# Side-chain changes in a nanobody modelled against a tail fiber assembly protein

Target, a Photorhabdus tail fiber assembly protein (possibly one domain of it): MDRITMNYYLNIVTGAIHGFDDSQIHLIMDDFRKLTPEEEYNHLHPKPSKEQLIKEADFEKHLLLSNANNYITPLQDAIDLNMATDEEKSLLVALKRYRILLNRIDVSLAPDINWPEKPA

Starting nanobody: DVQLQESGGGSVQAGGSLTLSCTASGLDFKFVNMGWYRQAPGKERELIATILNNGEIFYKDSVQGRFIITRDNTGDNTKSTVTLQMNRLKPEDTAVYYCNTDSLIFKTNTWGQGTRVTVSS

In silico complex, binder last:
């Protein structure tokens, strides 16, 4: 399947951006200006919307919560059976604090979110 | 130390498929998360898929439904192989793809050397 190379132009009257392949060059009108490389990059990679930023923050929150819970469960079992080392006890406390802070994250504030640090 | 061996990158036309593979050793992988990140030209490295030590899978929205992450540990959990099947590839998938291991218990976060994927339109 052959490659199709697109060239992008701004309609300076309407503000719309149009893409033309090599066979469509004759459709480019006088009030079209070729995008700079930076403008073309930005057109092909638009900045995320507020809705998209919130969705991405929600994804991050759920991933971090699931990860924390996966480590908490076996540590809690060790403590419940009086089999935990001192290091394991300290890690469990740190992970539970981390989980509390994560649950308090308000993703509607994306991208201005202060993520808690992972416990060490 | 953790050792990572990546393979599978290359060039493909839009709509095509590639499979990336990564074998990790040097830890007890029962407690290790495996994942794939990518870095497109001029962008920061981003997580695209991860599979946690309990088998739970997370995908970035941009790859959901097109990419499939799978994981296979050896029976003694001394090695883990993570695979990323990439289908219906688009030019915006062009990036260097990195295998990642992450564990809070072992306090490690280890990266592969990266594998280039180029998707031509």
């Amino acid at each position: 399947m052959d490659r199709i190379t697109m060239n992008y132009y701004l309609n300076i009257v309407t503000g719309a951006i149009h893409g033309f392949d090599d066979s469509q060059i004759h459709l480019i009108m006088d009030d079209f200006r070729k995008l700079t490389p930076e403008e073309e990059y930005n057109h092909l990679h638009p900045k995320p919307s507020k809705e998209q930023l919130i969705k991405e923050a929600d994804f991050e929150k759920h991933l971090l919560l699931s990860n924390a819970n996966n480590y908490i469960t076996p540590l809690q079992d060790a403590i419940d059976l009086n089999m935990a080392t001192d290091e394991e006890k300290s890690l469990l406390v740190a992970l539970k604090r981390y989980r509390i802070l994560l649950n308090r994250i308000d993703v509607s504030l994306a991208p201005d979110i202060n993520w808690p640090e992972k416990p060490a | 130390d953790v050792q990572l061996q990546e393979s599978g990158g290359g060039s493909v036309q839009a709509g095509g498929s590639l499979t990336l593979s990564c074998t990790a050793s040097g830890l007890d992988f029962k407690f290790v998360n495996m994942g794939w990140y990518r870095q497109a030209p001029g962008k920061e490295r981003e997580l695209i898929a991860t599979i946690l030590n309990n088998g739970e899978i997370f995908y970035k929205d941009s790859v959901q439904g097109r990419f499939i992450i799978t994981r296979d540990n050896t029976g003694d959990n001394t090695k883990s192989t993570v695979t990323l099947q990439m289908n219906r590839l688009k030019p915006e998938d062009t990036a260097v793809y990195y295998c990642n291991t992450d564990s809070l218990i072992f306090k490690t976060n280890t990266w592969g050397q990266g594998t280039r994927v180029t998707v031509s339109s």

The site is mostly helical. In the starting model, the binder's CDR2 lies along target Phe59, Leu63, Ser66 and Asn70, CDR1 meets Asn67 and Tyr71, and CDR3 reaches Tyr71 and the loop residues Lys118 and Ala120. Numbering is sequential along each chain rather than by an antibody scheme.

All structures and effects come from prediction, and no binding was measured. Each variant is compared with the parent sequence, the best design up to that point. Changes are always in the binder.

## CDR3 and the middle of CDR2

When Tyr59Val and Leu104Trp enter the binder together, predicted affinity rises sharply. Leu104 in CDR3 rested on target Tyr71 and Lys118. The larger tryptophan packs against Asn67, Ala68, Tyr71, Leu91, Leu95, Tyr98 and Pro119, and hydrogen-bonds to the Pro119 backbone. Binder position 59 only grazes the target in either form, so filling this largely hydrophobic pocket is the likelier cause, though neither change is tested alone. Both are carried forward.

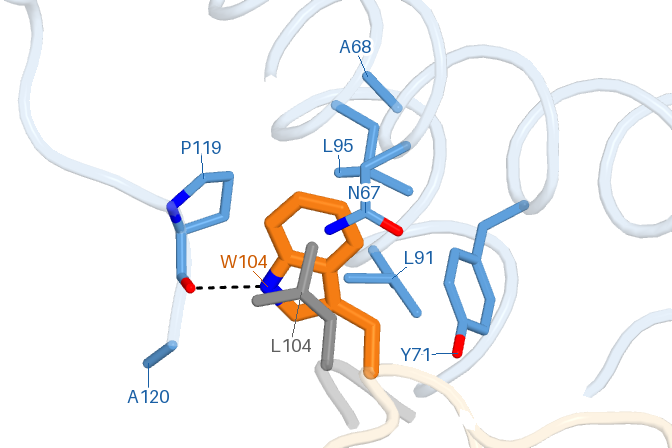
Leu104Trp near target Tyr71, Leu91, Leu95 and Pro119, with the old side chain gray, the new one orange and target residues blue. Throughout, dashed lines are the polar contacts of just the one model drawn; the text follows the consensus of the predictions, so the two can differ.

For the modelled complex, Leu52Phe is a strongly affinity-reducing change. Leu52 in CDR2 sits against target Leu63, Ser66 and Asn67, and the variant yields no reliable pose. A rigid ring may fit poorly in the space leucine fills.

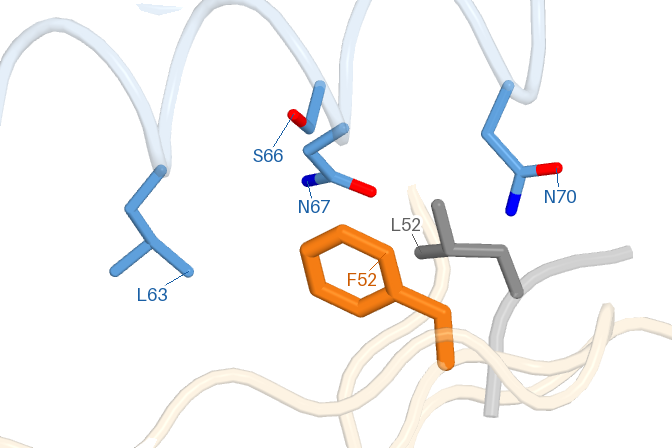
Leu52Phe with target Leu63, Ser66, Asn67 and Asn70.

Swapped into the parent sequence, Leu52Thr and Asn53Ile greatly impair predicted binding. Threonine is shorter and more polar than leucine, and isoleucine cannot reproduce the Asn53 side-chain hydrogen bond to target Asn70. The pose is again too uncertain to assign new contacts.

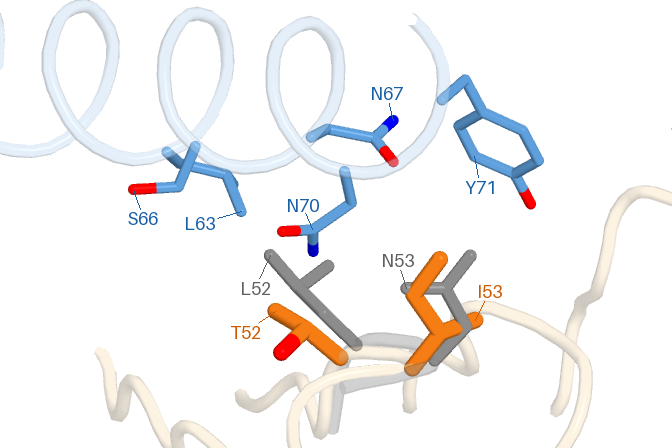
Leu52Thr and Asn53Ile laid onto the earlier pose, beside target Leu63, Ser66, Asn67, Asn70 and Tyr71.

## The helix face from Phe59 to Tyr71

With Asn33Leu in CDR1, predicted affinity falls steeply. Asn33 hydrogen-bonds to target Asn67, whereas leucine only brushes Asn67 and Tyr71. Binder Leu52 also loses Leu63, although Asp102 gains a salt bridge to Lys118. The target's amide appears to need a polar partner here.

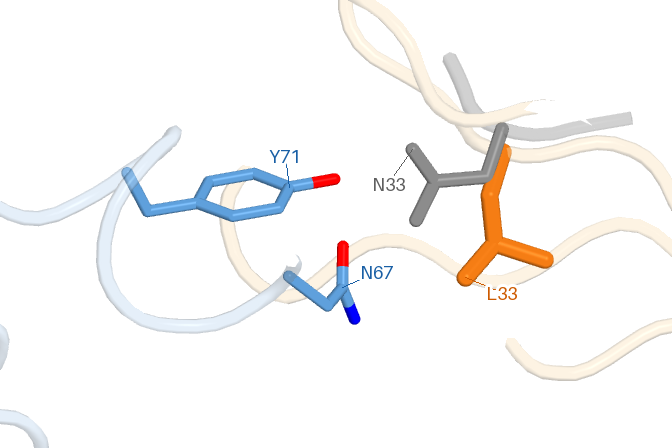
Asn33Leu with target Asn67 and Tyr71.

The Phe58Met and Ser103Thr variant is predicted to be strongly affinity-reducing. In CDR2, methionine keeps the ring's contacts with target Phe59, His62 and Leu63 but misses Ser66. In CDR3, threonine loses the serine's hydrogen bond to Tyr71. The pose shifts and binder Thr50 and Leu52 leave Leu63; either change could be responsible.

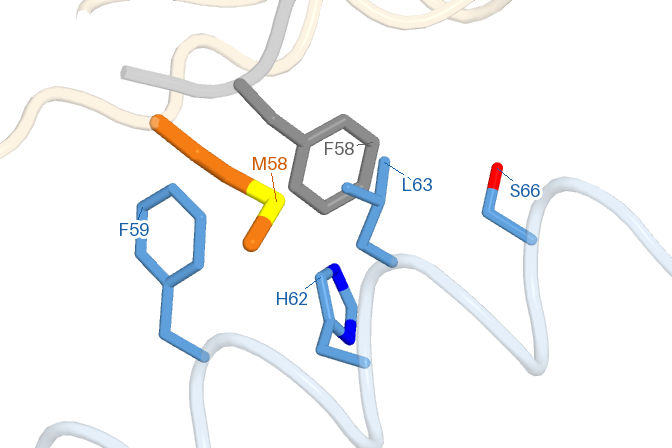
Phe58Met with target Phe59, His62, Leu63 and Ser66.

Introduced into the parent sequence, Asn53Phe boosts predicted binding. This CDR2 position trades a hydrogen bond to target Asn70 for packing on Asn70 and Tyr71. Meanwhile, binder Glu56 gains a bond to Asn70 and Phe31 meets Pro74. The ring probably helps by covering Tyr71 while neighbours satisfy the amide. The change is retained.

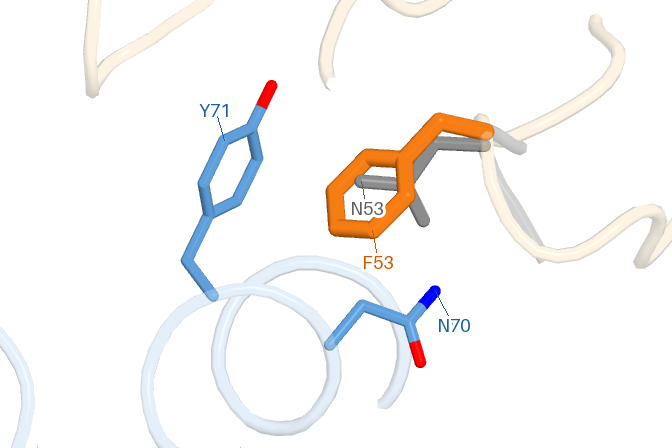
Asn53Phe with target Asn70 and Tyr71.

## Around Asn70 and Tyr71

When Phe31Leu is placed in CDR1, predicted affinity holds. The backbone hydrogen bond to target Tyr71 survives and the packing on Pro74 disappears, suggesting that the latter adds little. The parent sequence keeps Phe31.

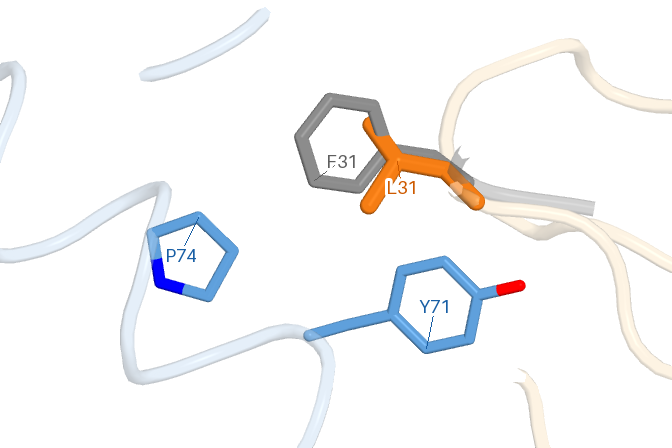
Phe31Leu with target Tyr71 and Pro74.

In the modelled complex, Asp102Asn is roughly affinity-neutral. Both side chains at this CDR3 position merely skim target Asn67 and Tyr71, and the charge seems dispensable, although the pose moves. The change is not adopted.

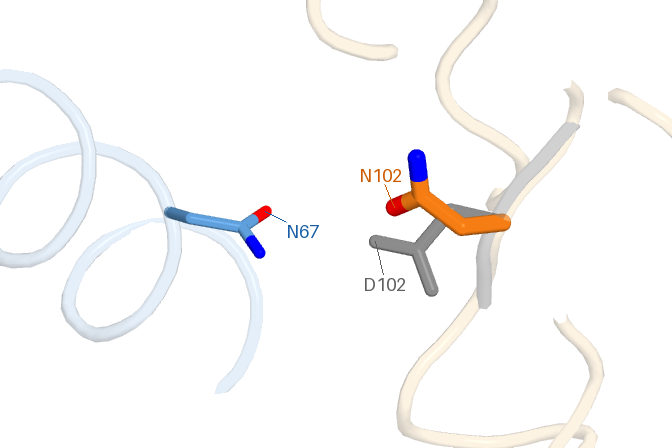
Asp102Asn near target Asn67, with the old binder laid onto the new pose.

Swapped into CDR2, Asn54Leu and the reversion Val59Tyr impair predicted binding. Leucine still packs on target Asn70 but cannot hydrogen-bond to it, and in the shifted pose binder Glu56 moves from Asn70 to Ser66. Position 59 remains marginal, so the loss of polar partners for Asn70 is a plausible cause.

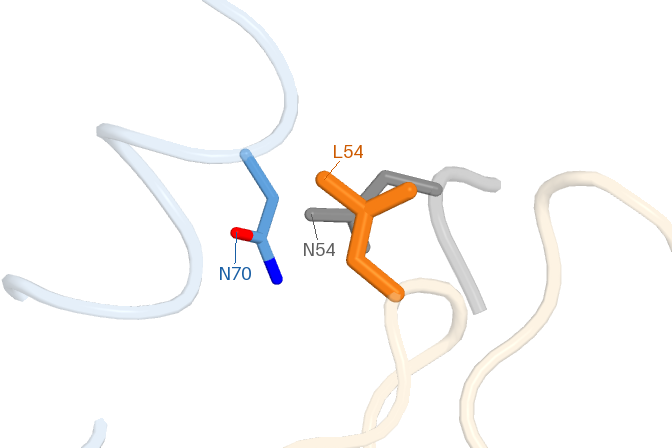
Asn54Leu with target Asn70.

When the binder takes Phe31Leu, Leu52Phe and Phe53Leu, predicted affinity drops sharply. Positions 52 and 53 touch the same target residues as before, but Leu31 loses its hold on Tyr71 and Pro74, and binder Thr50 loses Leu63. The contacts do not fully explain so large a drop, though Leu52Phe also fares badly alone.

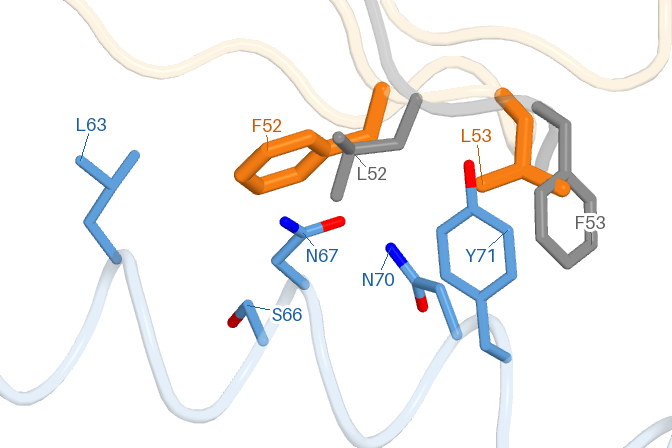
Leu52Phe and Phe53Leu with target Leu63, Ser66, Asn67, Asn70 and Tyr71.

## The Leu63 patch and the Leu95 pocket

The Asn33Ile, Phe58Leu and Trp104Thr variant is computed to be strongly affinity-reducing. Ile33 replaces the hydrogen bond to target Asn67 with packing, and Leu58 retains only Leu63. Thr104 contacts Tyr71 and Leu91 but no longer reaches Leu95, Tyr98 or Pro119. Each change removes interactions, so their shares cannot be separated.

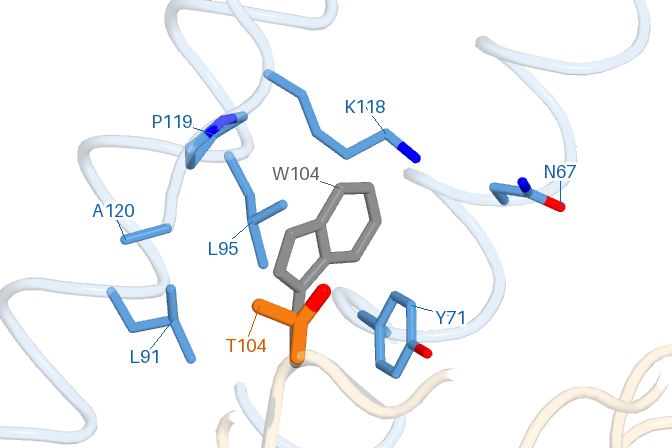
Trp104Thr with target Asn67, Tyr71, Leu91, Leu95 and Pro119.

Made in the parent sequence, Leu52Ala and Phe58Leu severely impair predicted binding. Alanine gives up target Leu63, Ser66 and Asn67 and only grazes Asn70, while Leu58 loses Ser66. The smaller side chains probably leave the helix poorly covered.

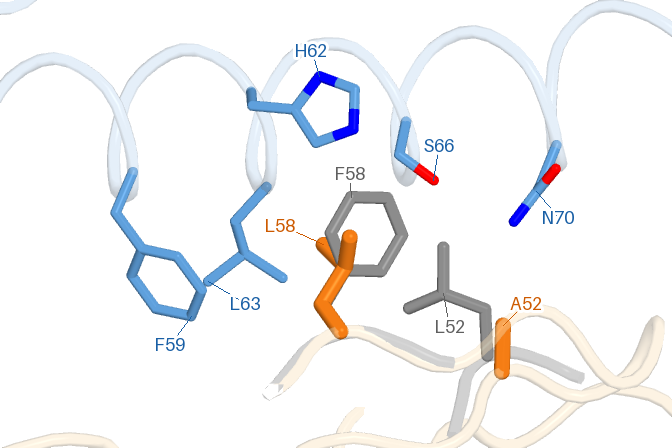
Phe58Leu and Leu52Ala with target Phe59, His62, Leu63, Ser66 and Asn70, the old binder laid onto the new pose.

## Ser66, Asn70 and the CDR1 edge

When Asn54Thr, Glu56Gln and Phe106Tyr go into the binder, predicted affinity rises. Thr54 preserves both the hydrogen bond and the packing on target Asn70. Glu56 bonded to Asn70 alone, whereas Gln56, whose amide can donate and accept, also bonds to Ser66. Position 106 in CDR3 has no stable target contact in either form. The added bond may explain the gain, but no change is isolated, and all three join the parent sequence.

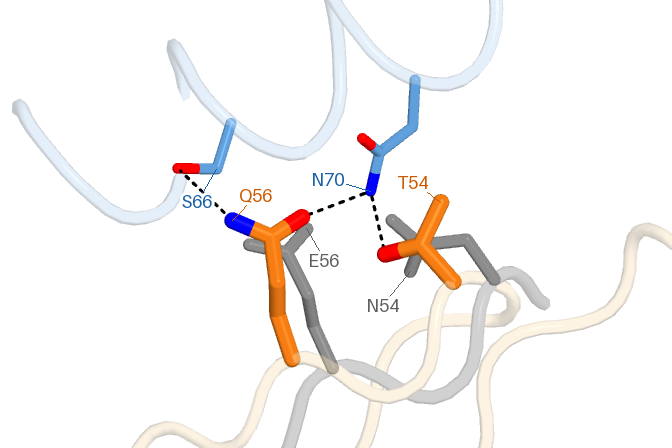
Glu56Gln and Asn54Thr with target Ser66 and Asn70.

For the modelled complex, Phe31Trp is an affinity-reducing change. Contacts with target Tyr71 and Pro74 persist, but binder Gln56 loses Ser66, and Trp104 exchanges Leu91 and its Pro119 hydrogen bond for other contacts. The extra bulk may disturb the fit at a distance.

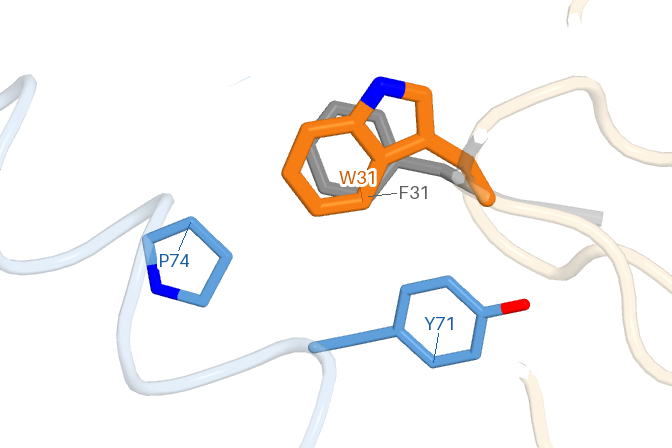
Phe31Trp with target Tyr71 and Pro74.

Swapped into the parent sequence, Phe31Asp and Thr50Trp greatly weaken predicted binding. Asp31 keeps the backbone bond to target Tyr71 but loses Pro74. Trp50 in CDR2 packs on Leu63 as threonine did, while binder Leu52 loses that contact and Gln56 loses Ser66. Crowding by tryptophan is plausible, as is a cost from the new charge.

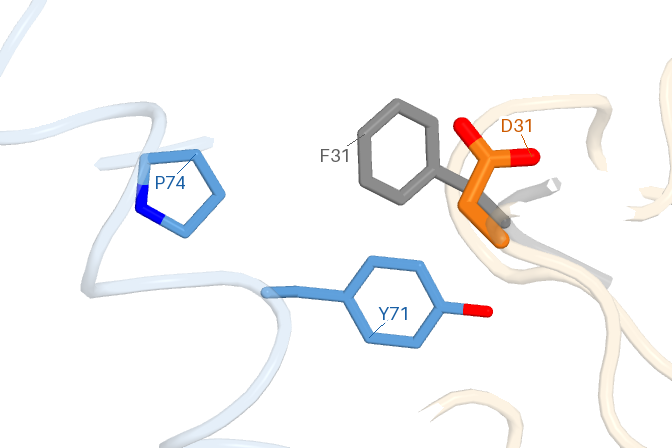
Phe31Asp with target Tyr71 and Pro74.

## CDR3 and CDR2 packing

With Ser103Val, Trp104Tyr and Ile105Leu in CDR3, predicted affinity falls steeply. Position 103 stays peripheral, and Leu105 packs on target Tyr71 as isoleucine did. Tyr104, however, lies against Leu64 and Lys118 and abandons the tryptophan's pocket, suggesting that an aromatic ring alone is not enough.

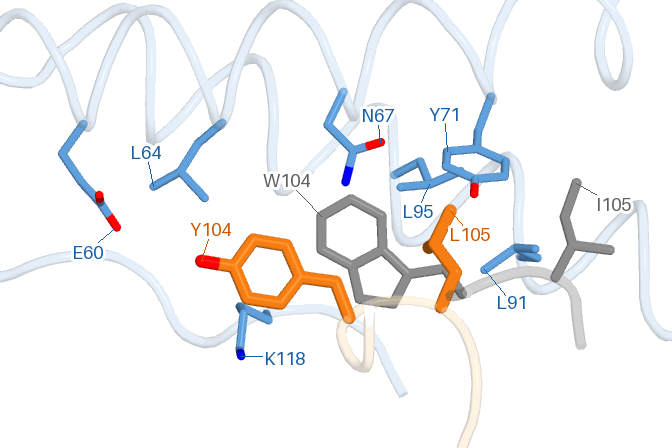
Trp104Tyr and Ile105Leu with target Leu64, Tyr71, Leu91, Leu95 and Lys118, the old binder laid onto the new pose.

The Leu52Ser, Thr54Ile and Val59Pro variant is predicted to be strongly affinity-reducing. Ser52 loses the packing on target Leu63, Ser66 and Asn67, and Ile54 touches Asn70 without a hydrogen bond. Pro59 hardly meets the target but could strain the backbone. The losses at 52 and 54 resemble those in earlier variants.

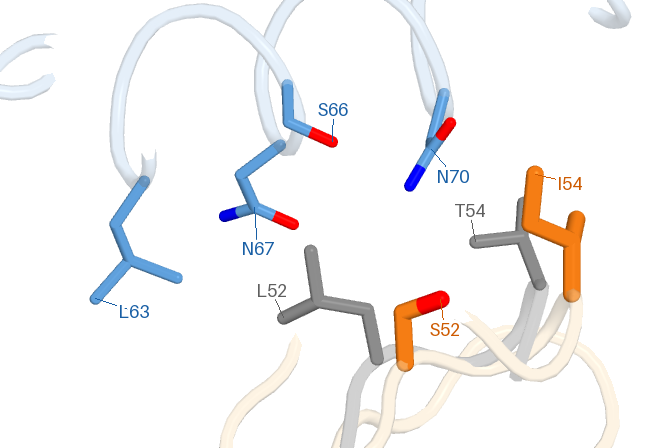
Leu52Ser and Thr54Ile with target Leu63, Ser66, Asn67 and Asn70.

## The resulting interface

The best design carries Asn53Phe, Asn54Thr, Glu56Gln, Tyr59Val, Leu104Trp and Phe106Tyr. It is predicted to bind far better than the starting nanobody, with a confidently modelled interface.

Final sequence: DVQLQESGGGSVQAGGSLTLSCTASGLDFKFVNMGWYRQAPGKERELIATILFTGQIFVKDSVQGRFIITRDNTGDNTKSTVTLQMNRLKPEDTAVYYCNTDSWIYKTNTWGQGTRVTVSS

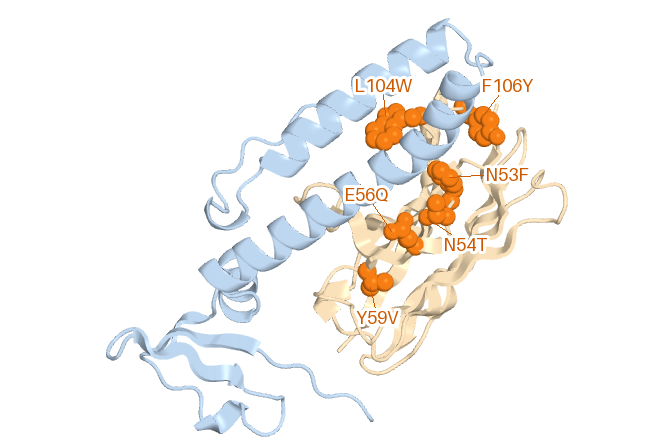
The final complex, with the target pale blue, the binder pale orange and side chains that differ from the start as orange spheres.

The predictions favor hydrophobic anchors around a polar strip. Tryptophan at binder position 104 fills the pocket lined by target Tyr71, Leu91, Leu95, Tyr98 and Pro119. Binder Leu52 and Phe58 cover the helix around Leu63 and Ser66, and Phe53 and Ile105 pack on Tyr71. Target Asn67, Asn70 and Ser66 appear to want hydrogen-bonding partners, supplied by Asn33, Thr54 and Gln56. At the edge, framework Leu47 and Lys60 rest on target Phe59, and Asp61 forms a salt bridge with Lys55, all untested here.

Leucine at 31 and asparagine at 102 are tolerated as single changes. The predictions argue against replacing Leu52 with larger or smaller residues, shrinking Trp104, removing the ring at 58, placing nonpolar side chains at 33 or 54, and adding tryptophan at 31 or possibly 50. The evidence at 50, 54, 58 and 104 comes only from combined changes and is correspondingly less certain.